The surface that this binder covered on sirohydrochlorin cobaltochelatase from Enterobacteriaceae was helical, with aromatic and aliphatic side chains set among polar and charged ones. The binder was a miniprotein of 89 residues. All structures and outcomes described here were computed, and remain predictions that no experiment has checked.

The target sequence was: MKKALLVVSFGTSYHDTCEKNIVACERDLAASCPDRDLFRAFTSGMIIRKLRQRDGIDIDTPFQALQKLAAQGYQDVAIQSLHIINGDEYEKIVREVQTLRPLFTRLTLACRC

The starting binder sequence was: SKEAVKILKKSLKNQPSLSKDEKKAIEEIIDKNEDKVAKQLEKKKGMGPFSSGKYTLNLVPKGKDKLIVTLEDKKTGDPLLAIPNVKIQ

One helical stretch of the target presented F63, Q67, K68, A70 and A71, and another presented R95, E96, T99, L100 and L103. The binder met the first mainly with M47 in a loop and with V60, K62, I68, T70 and E72 on its second and third strands. It met the second with D78, P79, A82 and P84, while I68 and P79 spanned both. Each variant carried one mutation in the binder and was compared with the baseline, the best design up to that point.

On the model's reading, P84V was a large loss for binding. The binder's loop proline had rested against L103 of the target, and with valine there the complex could not be placed with confidence. Both side chains are nonpolar, so the proline's ring shape or its restraint of the backbone probably mattered.

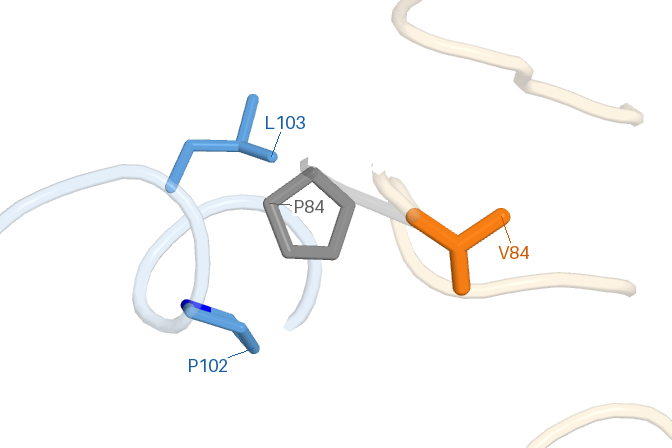
P84V overlaid on the earlier pose near target P102 and L103, with the old side chain gray, the new one orange and target residues blue. These views use one predicted model apiece and draw its polar contacts as dashes; the text goes by what most predictions agree on, which may be fewer bonds.

Given A82V, the model expected greatly diminished binding. The alanine, on the binder's fourth strand, had nestled against the target's L100 and L103, whereas the variant had no reliable binding arrangement. Valine might seem a natural partner for leucines, but there was apparently no room for its branched side chain.

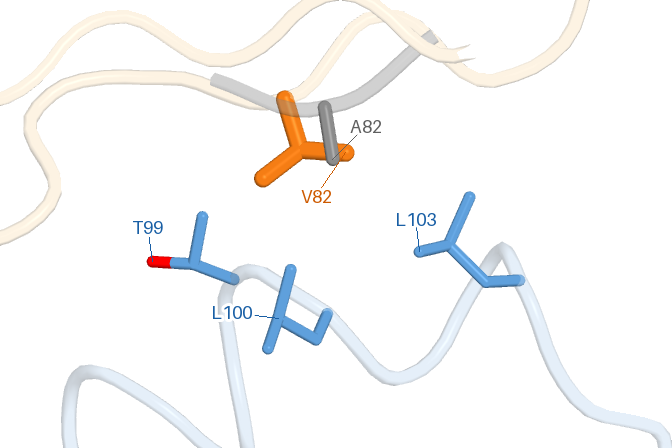
A82V beside target T99, L100 and L103.

If tested, D78S would be expected to fall behind the baseline. The loop aspartate had formed a salt bridge with the target's R95, which the shorter, neutral serine only grazed. Losing that charge pair was the likely cost.

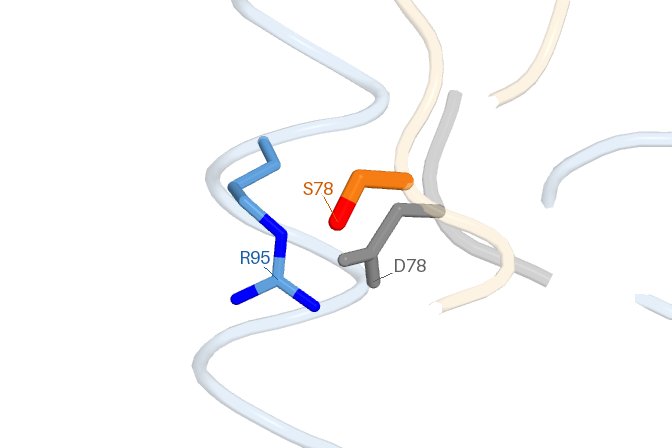
D78S and target R95.

Evaluation of T70K suggested much poorer binding. This threonine on the third strand had lain against the target's F63 and Q67 and hydrogen-bonded to Q67. With lysine, the model found no convincing complex. A long, charged chain was presumably a poor substitute for a compact residue offering both a methyl group and a hydroxyl.

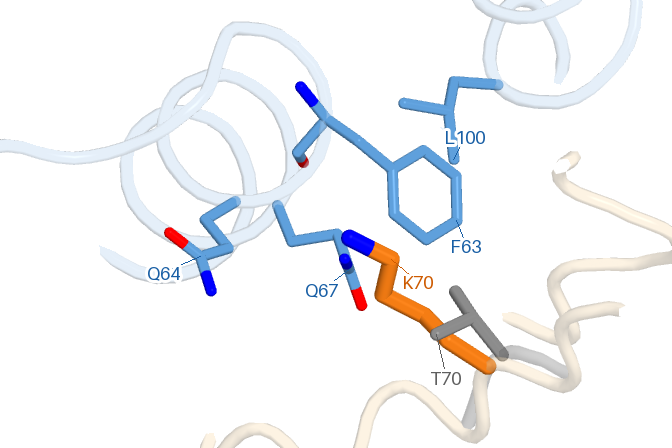
T70K overlaid on the earlier pose among target F63, Q64, Q67 and L100.

All told, the P79L variant was predicted to bind more weakly. The loop proline had touched F63, R95, E96 and T99, bridging the target's two helical stretches. The leucine variant's position on the target was uncertain, which suggested that a larger hydrophobic group could not stand in for the ring.

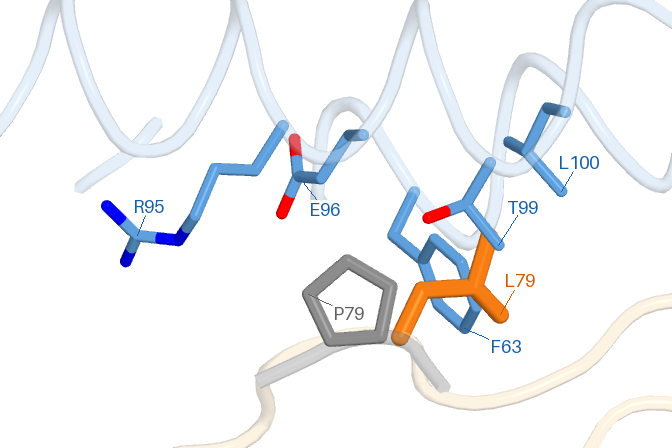
P79L overlaid on the earlier pose with target F63, R95, E96, T99 and L100.

As the model saw it, L81S made little difference to binding. Leucine and serine alike only brushed the target's T99 from the fourth strand, and the binder's P79 lost its contact with R95 at no evident cost. The leucine seemed to contribute little to the interface, but serine offered no advantage and was not kept.

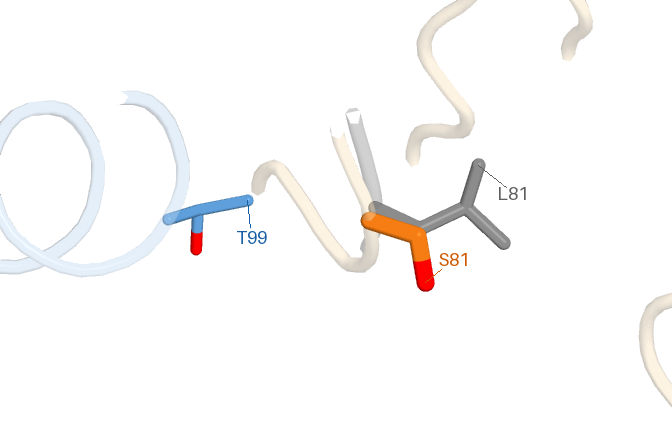
L81S near target T99.

With S52A, the model expected improved binding. Neither serine nor alanine at this first-strand position made a lasting contact with the target, so the contacts did not explain the gain. An effect within the binder's own fold was possible. The variant became the baseline, and A52 was carried forward.

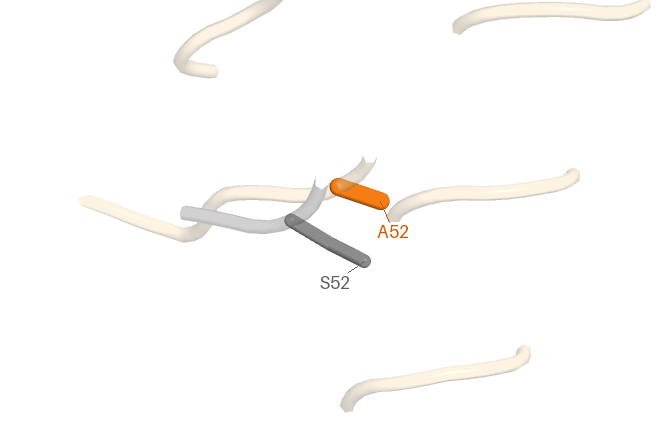
S52A, with no target residue close enough to be drawn.

Put to the test, A82K should trail the baseline by a wide margin, according to the model. Once lysine replaced the alanine lying against the target's L100 and L103, no dependable complex emerged. As with valine, size was the probable obstacle, here compounded by a charge next to nonpolar side chains.

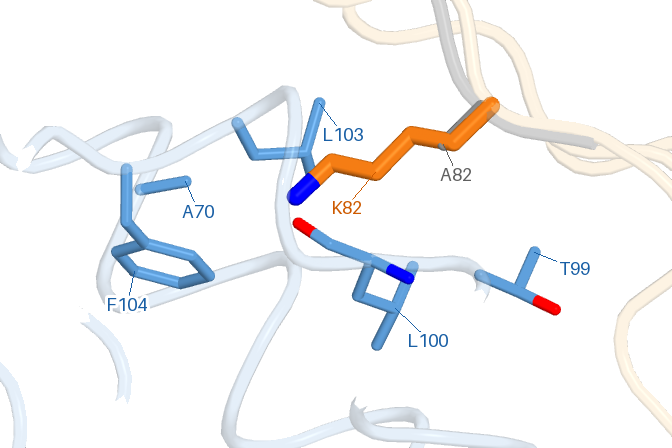
A82K overlaid on the earlier pose among target A70, T99, L100, L103 and F104.

The calculation for E72K suggested poorer binding. The third-strand glutamate had leaned on the target's F63, and lysine did the same, so no lost contact accounted for the result. Charge reversal may have been responsible, since this part of the target carried the basic residues K92 and R95.

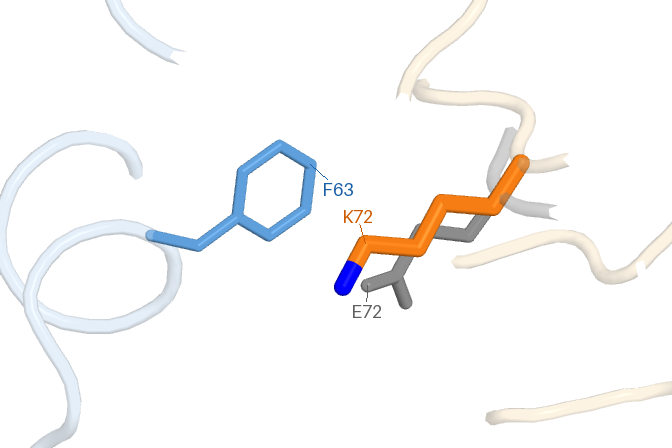
E72K against target F63.

On balance, the E72Y variant was predicted to bind far more weakly. An aromatic partner for the target's F63 was chemically plausible, yet the glutamate's contact gave way to a complex that the model could not settle. Tyrosine removed the negative charge and added a rigid ring that may have fitted badly.

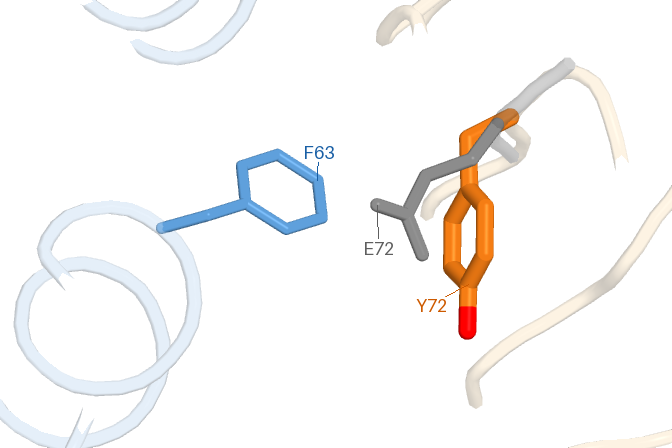
E72Y beside target F63.

In the model's view, P49S was a large gain for binding. This first-strand position had no persistent contact with the target before or after, but contacts shifted elsewhere. The binder's M47 came to lie against Q64 and Q67, and its A82 reached T99, while a hydrogen bond that the baseline had made from the P79 backbone to T99 was lost. Removing the proline may have freed the backbone and let the nearby M47 loop seat better. This variant, carrying both A52 and S49, became the baseline.

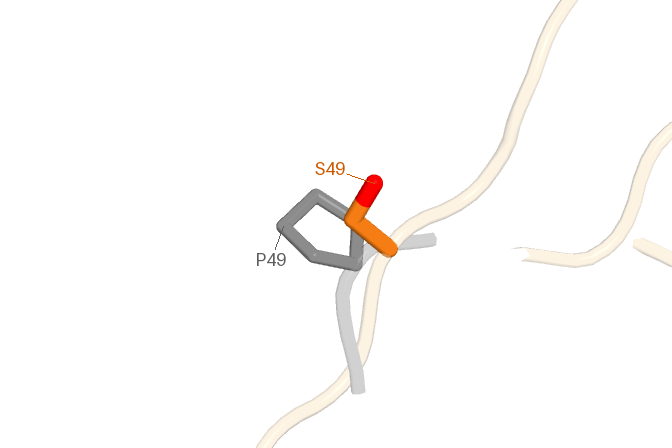
P49S, with no target residue near enough to be shown.

Given N58S, binding was expected to diminish. The second-strand asparagine had skimmed the target's F63 and Q67, and serine kept only a faint contact with Q67. The binder's T70 regained a contact with F63 that this baseline lacked, evidently without compensating. The longer amide may have filled this spot better, although such light contacts were thin evidence.

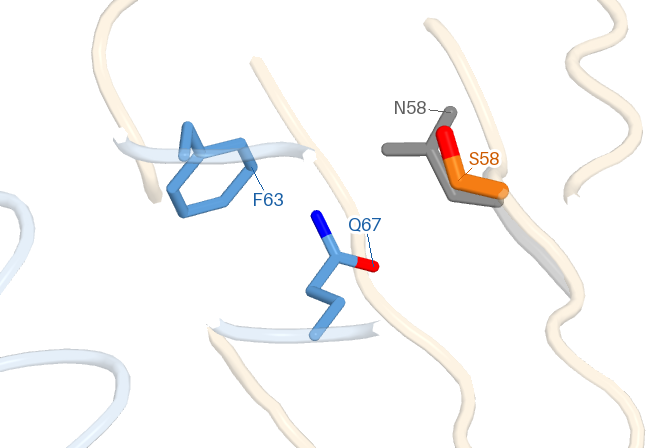
N58S near target F63 and Q67.

In a test, G46Q would be predicted to finish behind the baseline. The loop glycine had just reached the target's K68, whereas glutamine made no sustained contact, and the neighboring M47 lost its hold on Q64 and Q67. Glycine permits backbone angles that other residues disfavor, and the loop may have needed them to position the methionine.

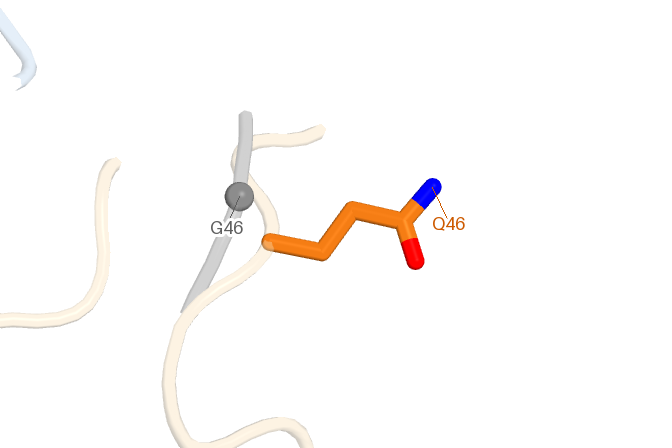
G46Q, with no target residue within drawing range.

Assessment of E72R pointed to poorer predicted binding. Arginine preserved the contact with the target's F63 and formed a salt bridge with E96, and the binder's P79 recovered its backbone hydrogen bond to T99. However, the new positive charge sat close to the target's K92. Repulsion there may have outweighed the added bonds, in keeping with the lysine result.

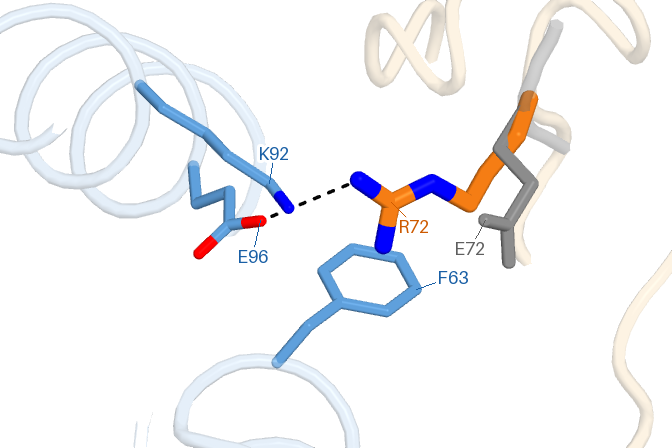
E72R with target F63, K92 and E96.

Taken as a whole, the E72H variant was computed to bind far more weakly. Where glutamate had rested on the target's F63, histidine left the complex poorly defined. Every replacement here had removed the negative charge, and both rings fared worse than the flexible basic chains, suggesting that shape mattered as well as charge.

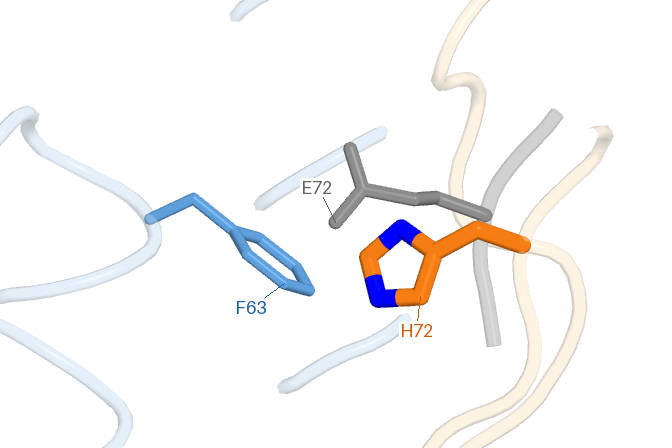
E72H next to target F63.

By the model's account, P79A was a loss for binding. Alanine still touched the target's F63 and T99 and made a backbone hydrogen bond to T99, but it gave up the proline's contacts with R95 and E96. The binder's A82 also lost contact with T99. With both a smaller and a larger residue disfavored, proline appeared to offer a particular combination of fit and rigidity.

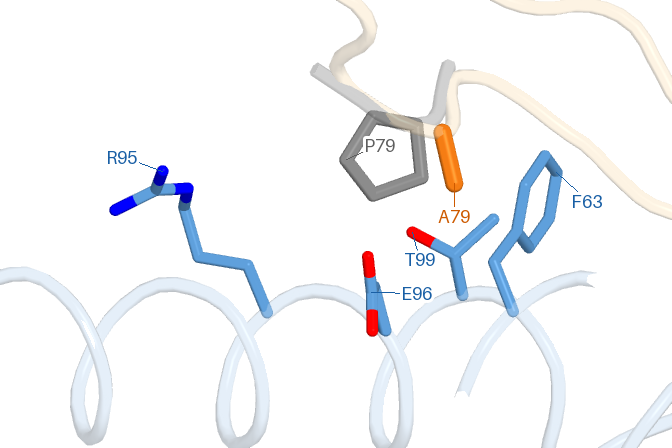
P79A among target F63, R95, E96 and T99.

For A82Q, the model expected sharply diminished binding. In this baseline the alanine fitted against the target's T99, L100 and L103, and the glutamine variant could not be positioned reliably. A neutral, flexible side chain thus fared much as lysine had, which implicated bulk more than charge.

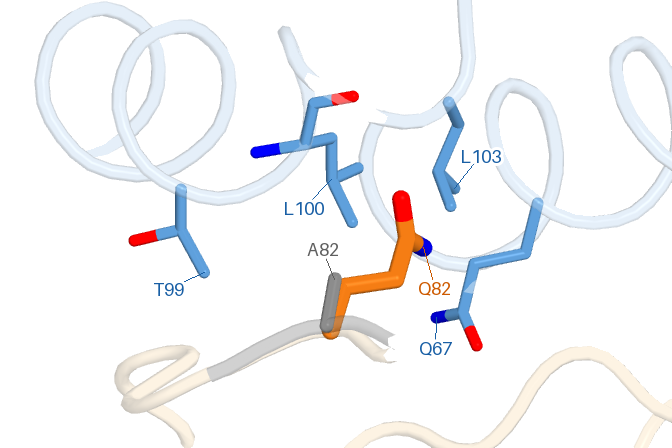
A82Q overlaid on the earlier pose with target Q67, T99, L100 and L103.

Were A82Y tested, it would be expected to land far behind the baseline. The alanine's close fit against the target's T99, L100 and L103 again gave way to an uncertain complex. Branched, charged, polar and aromatic replacements shared only their greater size, so a tight space was the simplest inference.

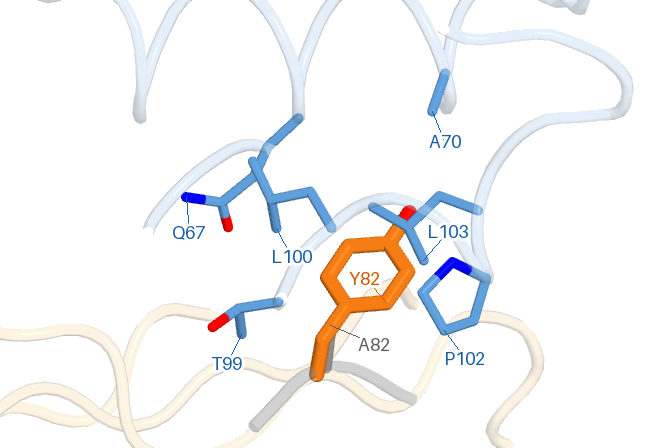
A82Y overlaid on the earlier pose among target Q67, A70, T99, L100, P102 and L103.

The computation for L81F suggested poorer binding. Phenylalanine, like leucine, made only glancing contact with the target's T99, leaving the loss unexplained by the interface. Since serine had been tolerated, the bulky ring may have been awkward within the binder itself.

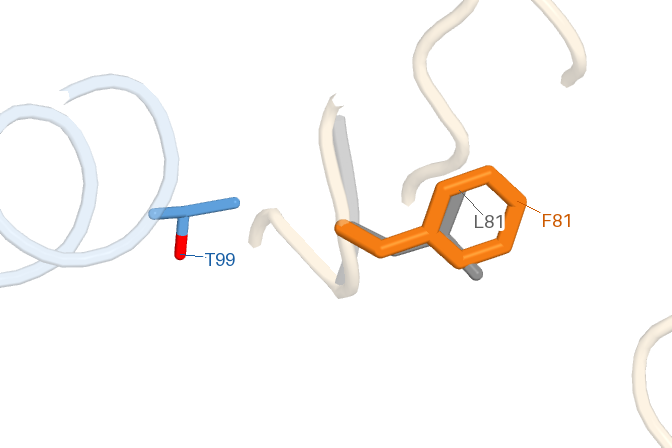
L81F near target T99.

The best design overall was the starting binder with S52A and P49S, and it was predicted to bind far better than the start, with a confidently modelled interface.

Its sequence was: SKEAVKILKKSLKNQPSLSKDEKKAIEEIIDKNEDKVAKQLEKKKGMGSFSAGKYTLNLVPKGKDKLIVTLEDKKTGDPLLAIPNVKIQ

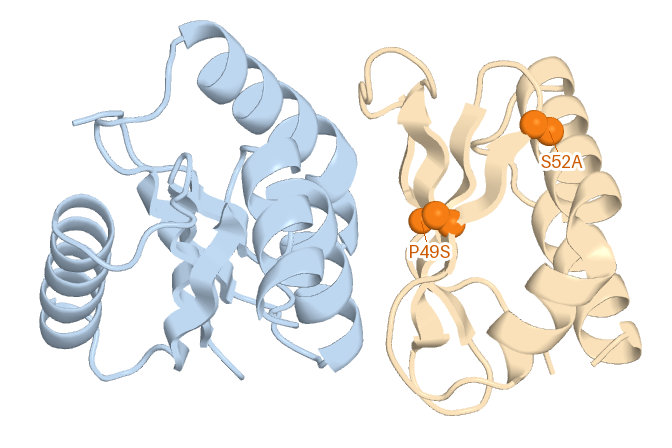
The whole final complex, with the target pale blue, the binder pale orange and the side chains that differ from the start shown as orange spheres.

For this target, the predictions favored compact, closely fitting binder residues at the main contacts: alanine at 82 against the target's T99, L100 and L103, proline at 84 against L103, proline at 79 across F63, R95, E96 and T99, and threonine at 70 hydrogen-bonded to Q67. They also favored acidic residues near the target's basic ones, with D78 paired to R95 and E72 lying on F63. The binder's M47 against Q64 and Q67, V60 against Q67, K62 against A71, and I68 against A70, A71 and L103 completed the interface, although none of these was varied.

Around that core, the model preferred the binder to keep G46 and N58, and accepted leucine or serine at 81. It disfavored anything larger than alanine at 82, lysine at 70, basic or aromatic residues at 72, phenylalanine at 81, removal of the charge at 78, and the replacements tried for the prolines at 79 and 84. Both predicted gains, serine at 49 and alanine at 52, lay away from direct contact, suggesting that the target favored a binder that kept its contact residues and had a scaffold better able to present them.